# Reshaping a minibinder against a Capnocytophaga lysozyme inhibitor domain

The target was a C-type lysozyme inhibitor domain-containing protein from Capnocytophaga.

Target sequence, possibly one domain of the protein: MNKSKWNTQKIYSNTSFFLKGVTSLTLYNSGESKVYFRERTLEKGDYYLLEGDGTASDIDLEISFENGRGEAILDYRALQKCRTE

Starting minibinder: SEKDEEKLERKLLKEIAKRAGFSDKEADEIWDENKDDLNKRFRKFKKRTKDPEKAIAAFVVMIQGLVDEANIAKKERDQ

Structure prediction before any mutation:
Amino acid sequence: MNKSKWNTQKIYSNTSFFLKGVTSLTLYNSGESKVYFRERTLEKGDYYLLEGDGTASDIDLEISFENGRGEAILDYRALQKCRTE
Amino acid sequence: SEKDEEKLERKLLKEIAKRAGFSDKEADEIWDENKDDLNKRFRKFKKRTKDPEKAIAAFVVMIQGLVDEANIAKKERDQ
Repeated sequence: MNKSKWNTQKIYSNTSFFLKGVTSLTLYNSGESKVYFRERTLEKGDYYLLEGDGTASDIDLEISFENGRGEAILDYRALQKCRTE
Repeated sequence: SEKDEEKLERKLLKEIAKRAGFSDKEADEIWDENKDDLNKRFRKFKKRTKDPEKAIAAFVVMIQGLVDEANIAKKERDQ
């Protein structure tokens, strides 16, 4: 069964995760706390935009919040090879 | 309106796909395969922010990812 190529995930506290084959990614600060991500500080209503370069990338992401809690929305698209195990 | 939004989405996708080297016919195929998901995604982006320019910028990034996927698949076939 093929997985969806479009993924949305809400994040409420400091977290790390690894994504494989990412072709696009946005991180939106939907909460009141500042979001710290990849040398950026996102205020409420700010986006981090990962522009594609024509390739798929494996990405190790670390997302943290002012005071350890907040709300952010991660959207990404990634290549999936799930037709065989 | 939904029709006006869909026309904008299609225009953006076709421009980005053609810039990446796809023919007009290839760009139409990418659109036809993805239009419902793209429309749903764009509406989600618009609901999150009161700044339509931010919604469009996020959507363009997502279109670029979709076009990059298609281009990677095309290059794999051509090898």

All structures and binding changes described here were predicted by computation, not observed in experiments.

## The binder's third helix and the target's strands

Round 1 predicted that, were the binder to take on Lys54Asn and Gly65Ala, the result would be a loss of binding. Lys54 had formed a salt bridge with target Asp46 and a hydrogen bond to the backbone of target Gly45. The shorter, neutral asparagine kept only the packing against target Tyr47. Further along the third helix, Ala65 pressed against target Thr23 and Ser24, which glycine had only grazed. Either mutation could have been responsible, and the starting design remained the baseline.

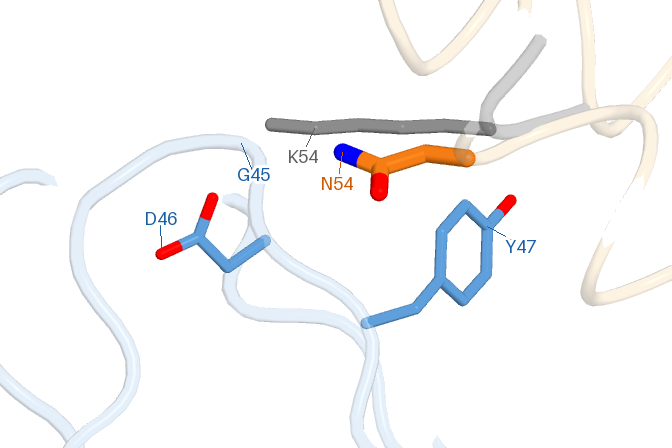
Lys54Asn beside target Gly45, Asp46 and Tyr47, with the old side chain in gray, the new one in orange and target residues in blue. These views use one predicted model apiece and draw its polar contacts as dashes; only those that persist from model to model count as bonds in the text.

I'd call Leu38Val with Met62Gln, in round 2, a predicted winner for binding the target. Met62 had simply rested against target Trp6. Glutamine kept that contact and added hydrogen bonds to target Ser24, Thr26 and the backbone of Asp75, suggesting that an amide suited these hydroxyl-bearing strands. Val38, in the binder's second helix, only brushed target Trp6, though its contribution could not be separated out. Both mutations entered the baseline.

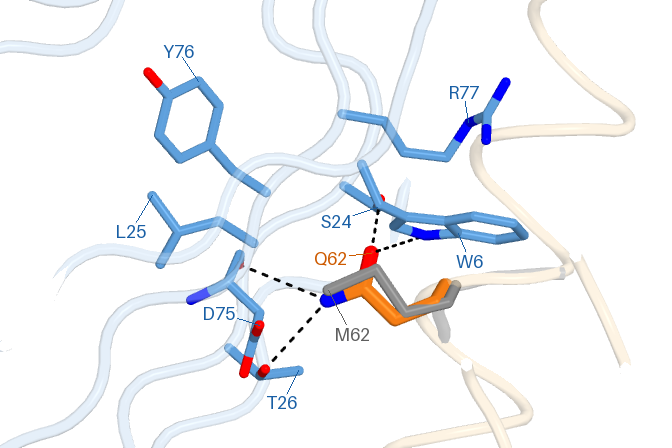
Met62Gln among target Trp6, Ser24, Thr26 and Asp75.

Due to Lys54Ala and Gln62Leu in round 3, the modelled interaction was undermined. Leucine lay against target Ser24, Asp75 and Tyr76 but could not supply glutamine's hydrogen bonds, while alanine gave up the links to target Gly45 and Asp46. Both mutations removed polar contacts, which probably explained the decline, and neither was kept.

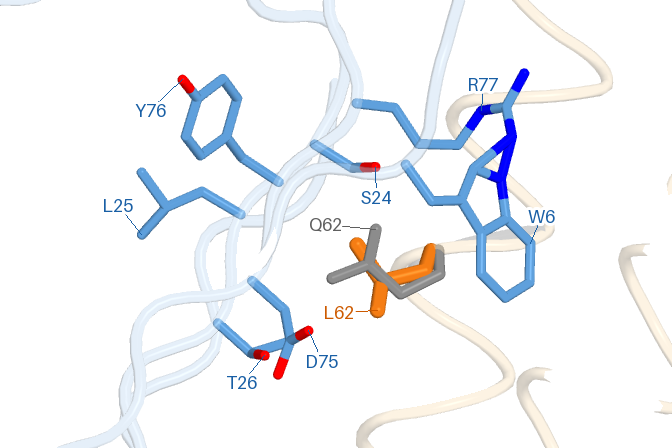
Gln62Leu with target Trp6, Ser24, Thr26, Asp75 and Tyr76.

## Around target Arg77 and the Gly54 loop

Once Lys40Gln and Glu69Ile were introduced in round 4, the predicted interaction weakened. Binder position 40 had no lasting contact with the target in either form. Glu69 had made a salt bridge with target Arg77 and hydrogen bonds to Ser4 and Thr23, whereas isoleucine offered only packing. Binder Asp37 picked up a salt bridge to that arginine, apparently without making up the difference, so the baseline stood.

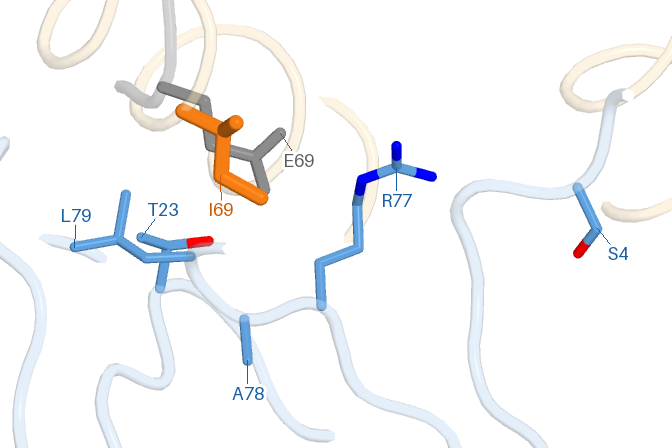
Glu69Ile near target Ser4, Thr23, Arg77 and Leu79.

Were the baseline to take on Asp37Tyr and Asp68Asn, round 5 predicted, the result would be a large loss of binding. Tyr37 packed against target Trp6 and hydrogen-bonded to Arg77. Asn68 kept the bond to the backbone of target Gly54 and also reached that of Thr23. These richer contacts did not explain the loss, although removing negative charge may have mattered. The pair was discarded.

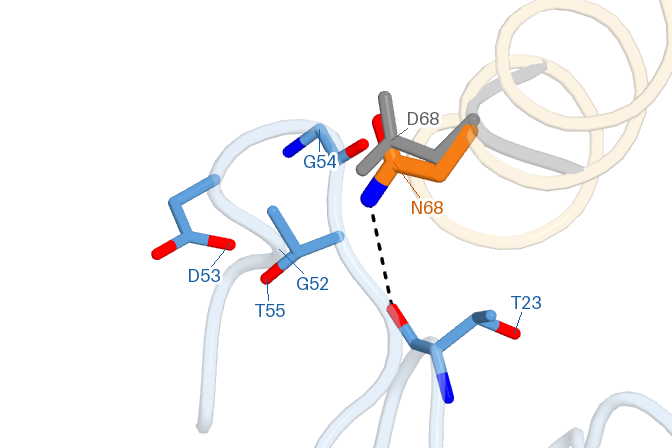
Asp68Asn beside target Thr23 and the stretch from Gly52 to Thr55.

I'd call round 6's Leu66Lys a heavy loser for predicted binding. Leucine had leaned on target Arg77, and with lysine the binder could no longer be placed reliably on the target. A positive charge beside that arginine was plausibly repulsive, but the new contacts were too uncertain to interpret. The binder kept Leu66.

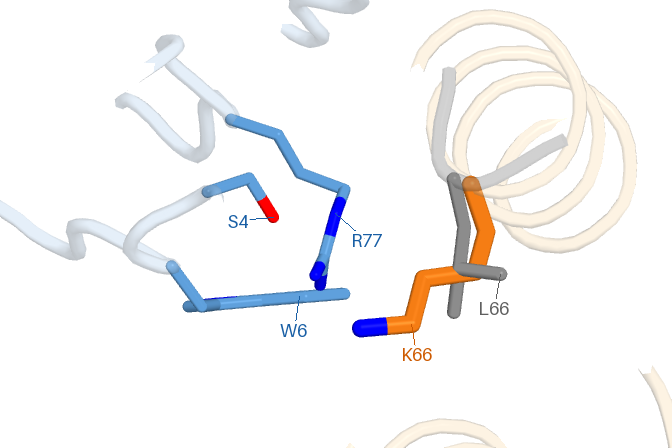
Leu66Lys with target Ser4, Trp6 and Arg77.

## From the binder's second helix to the far end of its third

With Phe45Tyr and Ile72Val in round 7, the computed interaction was essentially undisturbed. Tyrosine retained phenylalanine's contact with target Asp75, added packing on Tyr47 and hydrogen-bonded to Thr26. The smaller Val72 stayed against target Leu79 but let go of Thr55. A gain and a loss may have cancelled, or both may have been unimportant. Neither mutation was carried forward.

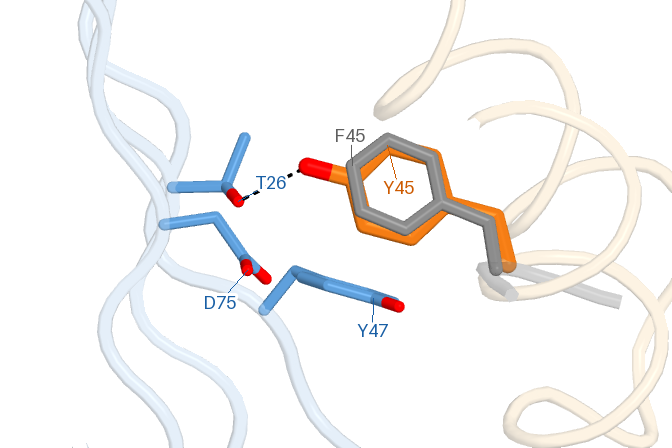
Phe45Tyr near target Thr26, Tyr47 and Asp75.

Once Ala70Leu was introduced in round 8, the predicted interaction persisted almost unaltered. Neither residue made steady contact with the target from this spot on the third helix, so the extra hydrophobic bulk presumably had nothing to bury against. Target Thr23 lost its contact with binder Glu69 and gained a hydrogen bond to the backbone of binder Gly65. The baseline was unchanged.

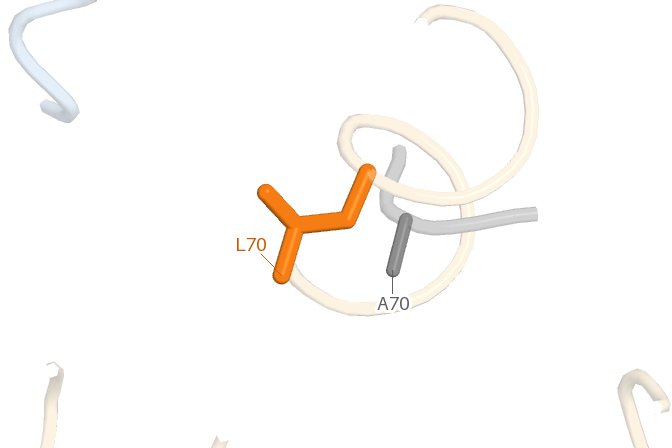
Ala70Leu, with no target residue close enough to be drawn.

## The binder's helix end and loop near target Tyr28

Round 9 predicted that giving the binder Arg48Ser would result in a loss of binding. From the end of the second helix, Arg48 had stretched across target Tyr28 and Ile73, formed a salt bridge with Asp75 and made a backbone hydrogen bond to Tyr28. Serine scarcely reached Tyr28 and Ile73, suggesting that length, charge or both were needed. Arginine stayed.

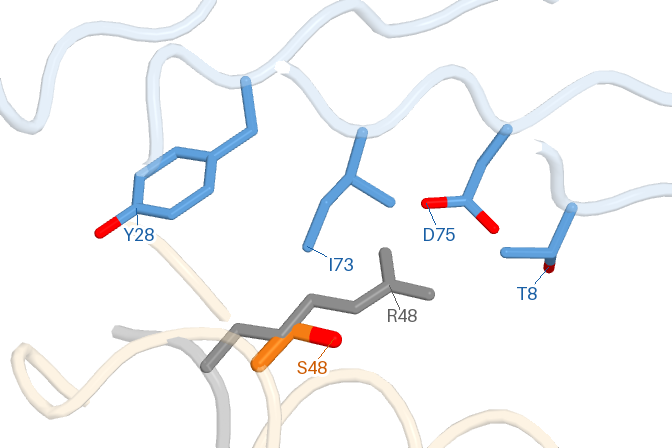
Arg48Ser facing target Thr8, Tyr28, Ile73 and Asp75.

I'd call Thr49Phe, in round 10, a loser for binding in the model. This loop residue switched from packing on target Tyr47 to packing on Tyr28. Meanwhile, binder Gln62 lost its hydrogen bond to target Thr26, and binder Glu69 its bond to target Ser4. The bulky ring may have nudged the binder out of alignment, and it was not retained.

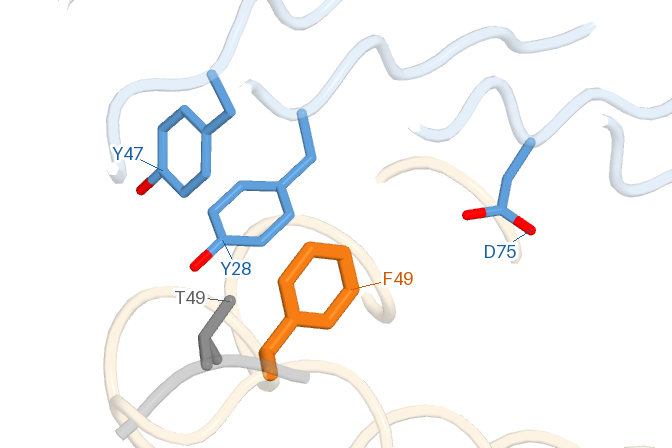
Thr49Phe with target Tyr28, Tyr47 and Asp75.

## Along the face of the binder's third helix

Due to Gln62Trp and Leu66Glu in round 11, the predicted interaction was severely undermined. No dependable bound arrangement emerged. Tryptophan may have been too large for glutamine's polar site by target Ser24 and Thr26, and glutamate put a charge where leucine had packed. Both charges tried at binder position 66 had now fared badly, though this round could not isolate glutamate's part. The baseline held.

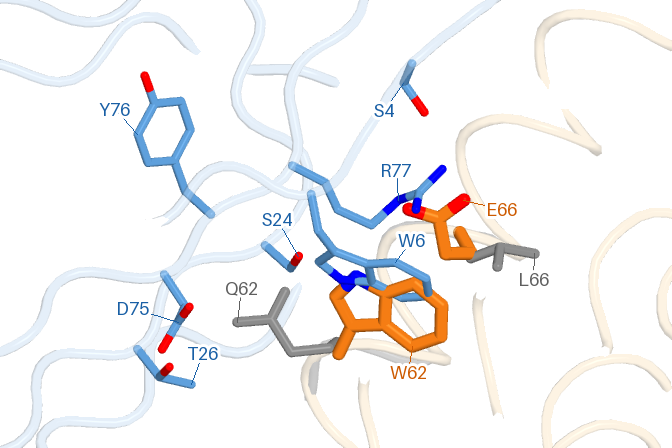
Gln62Trp and Leu66Glu, laid onto the earlier design's pose, with target Trp6, Ser24, Thr26 and Arg77.

Once Gly65Ala was introduced alone in round 12, the computed interaction weakened sharply. As in round 1, the added methyl group met target Thr23 and Ser24. This time, binder Gln62 and Asp68 lost their hydrogen bonds to the backbones of target Asp75 and Gly54, respectively. Alanine usually stabilizes a helix better than glycine, but here glycine probably let the helix lie close to the target, and it was kept.

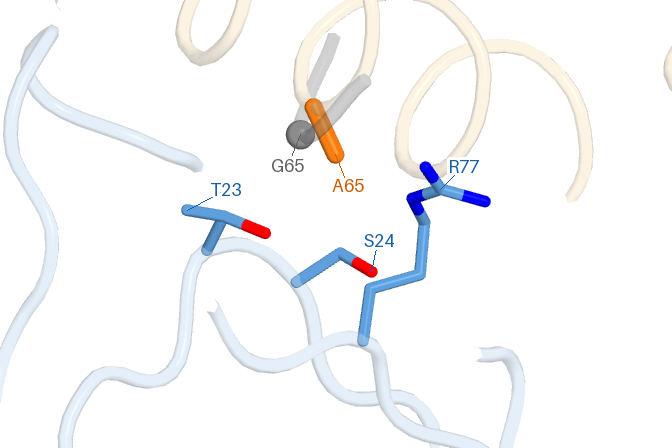
Gly65Ala opposite target Thr23, Ser24 and Arg77.

Were the binder to adopt round 13's Asp68Glu and Ala73Tyr, the expected result would be a loss of binding. Glutamate preserved the charge and still touched target Gly54, but lacked aspartate's hydrogen bond to that backbone, perhaps because it was too long. Binder position 73 had no persistent target contact before or after, although an indirect effect remained possible. Both mutations were dropped.

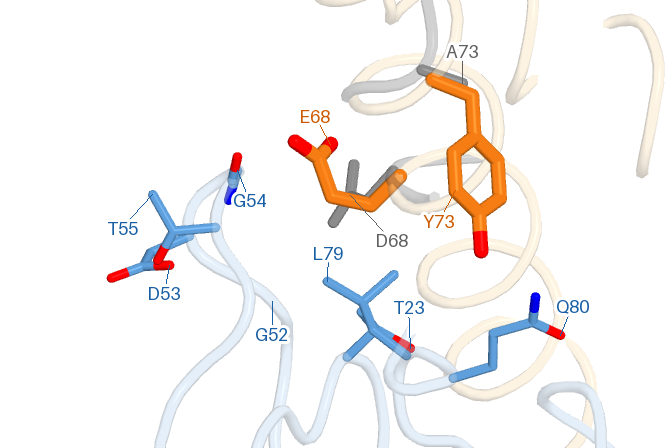
Asp68Glu and Ala73Tyr with target Thr23, Gly54, Thr55 and Leu79.

## Around target Trp6 and Thr8

I'd call Arg41Gln, in round 14, a winner for predicted binding. In the second helix, Arg41 had packed on target Trp6, hydrogen-bonded to Thr8 and formed a salt bridge with Asp75. Glutamine kept only the Trp6 contact, while binder Lys44 took over bonding to target Thr8 and binder Gln62 settled against target Thr26. With binder Arg48 already paired to target Asp75, another arginine may have been redundant or crowded its neighbors. Arg41Gln joined the baseline.

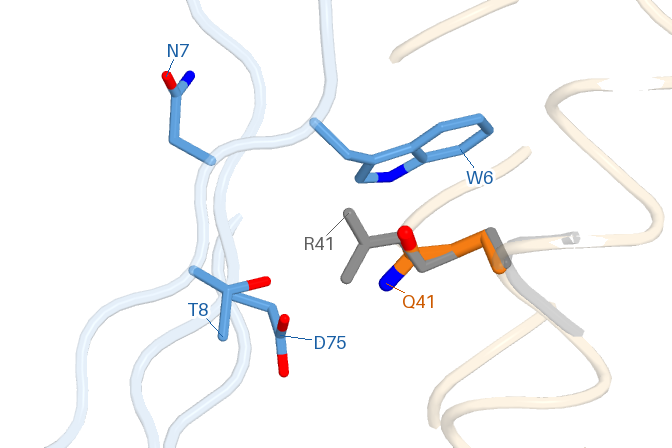
Arg41Gln beside target Trp6, Asn7, Thr8 and Asp75.

Due to Asp37Thr and Ile63Ser in round 15, the modelled interaction was undermined relative to this new baseline. Threonine made fuller contact with target Trp6 than aspartate had, but serine largely surrendered isoleucine's packing on the same ring. Binder Phe45 and Thr49 also lost contact with target Asp75 and Tyr47, respectively. Thinner hydrophobic cover for the tryptophan was a plausible cause, and the pair was set aside.

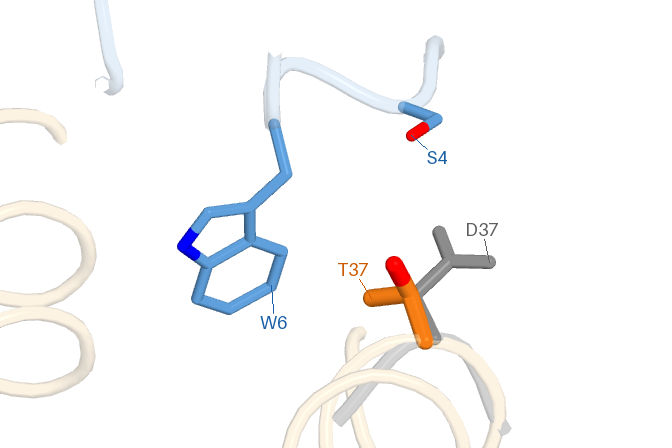
Asp37Thr near target Ser4 and Trp6.

## Across the target's strands at Thr26 and Tyr28

Once Val61Thr was introduced in round 16, the predicted interaction persisted much as before. Threonine, similar in shape to valine, stayed against target Thr26 but lost the contact with Leu49, and binder Thr49 disengaged from target Tyr47. Those contacts seemed dispensable in this setting, but the mutation brought no advantage and valine remained.

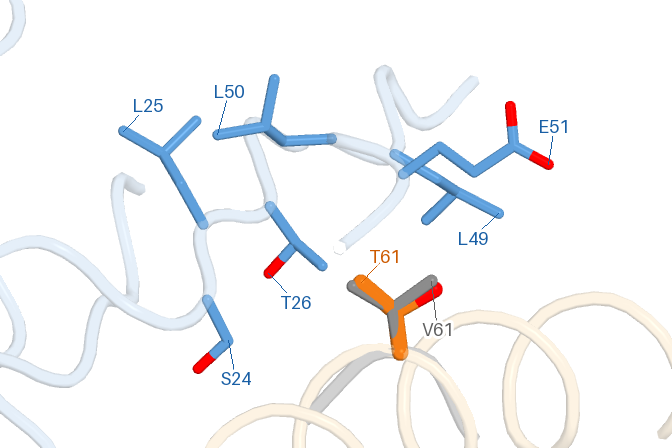
Val61Thr with target Ser24, Thr26, Leu49 and Glu51.

Round 17 predicted that, were the binder to take on Arg48Trp, the result would be a large loss of binding. Tryptophan spread over target Thr8, Tyr28, Ile73 and Asp75 and kept the backbone hydrogen bond to Tyr28. However, the salt bridge vanished, as did the hydrogen bond from binder Thr49 to target Tyr47. Together with the serine result, this suggested that bulk could not replace arginine's charge. The mutation was rejected.

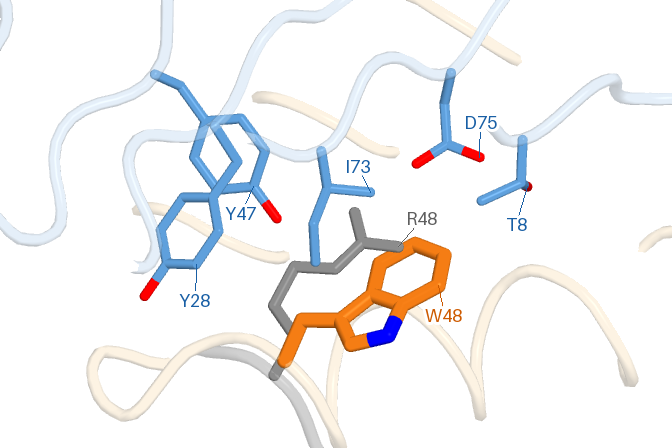
Arg48Trp among target Thr8, Tyr28, Tyr47, Ile73 and Asp75.

## The interface as a whole

The best design carried Leu38Val, Arg41Gln and Met62Gln, and was predicted to bind far better than the start, with a confidently modelled interface.

Its sequence: SEKDEEKLERKLLKEIAKRAGFSDKEADEIWDENKDDVNKQFRKFKKRTKDPEKAIAAFVVQIQGLVDEANIAKKERDQ

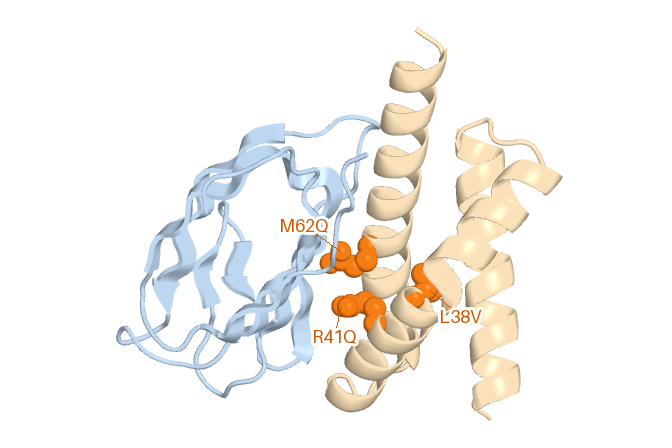
The whole final complex, with the target in pale blue, the binder in pale orange and side chains that differ from the start as orange spheres.

The predictions favored a binder with well-fitted polar groups: glutamine at position 62 for target Ser24, Thr26 and the Asp75 backbone, and arginine at 48 for target Tyr28 and Asp75. They also favored keeping binder Lys54 by target Asp46, binder Asp68 by target Gly54 and binder Glu69 by target Arg77. The evidence for positions 54, 62, 68 and 69 came only from paired mutations.

Around target Trp6, the preferred surface was uncharged, built from binder Val38, Gln41, Gln62, Ile63 and Leu66, with glutamine outperforming arginine at 41. Binder position 65 was best left as glycine, while the changes tried at 45, 61, 70 and 72 made little difference. The predictions argued against adding a side chain at 65, a charge at 66 or a bulky ring at 48 or 49, and against trading the polar anchors for extra packing.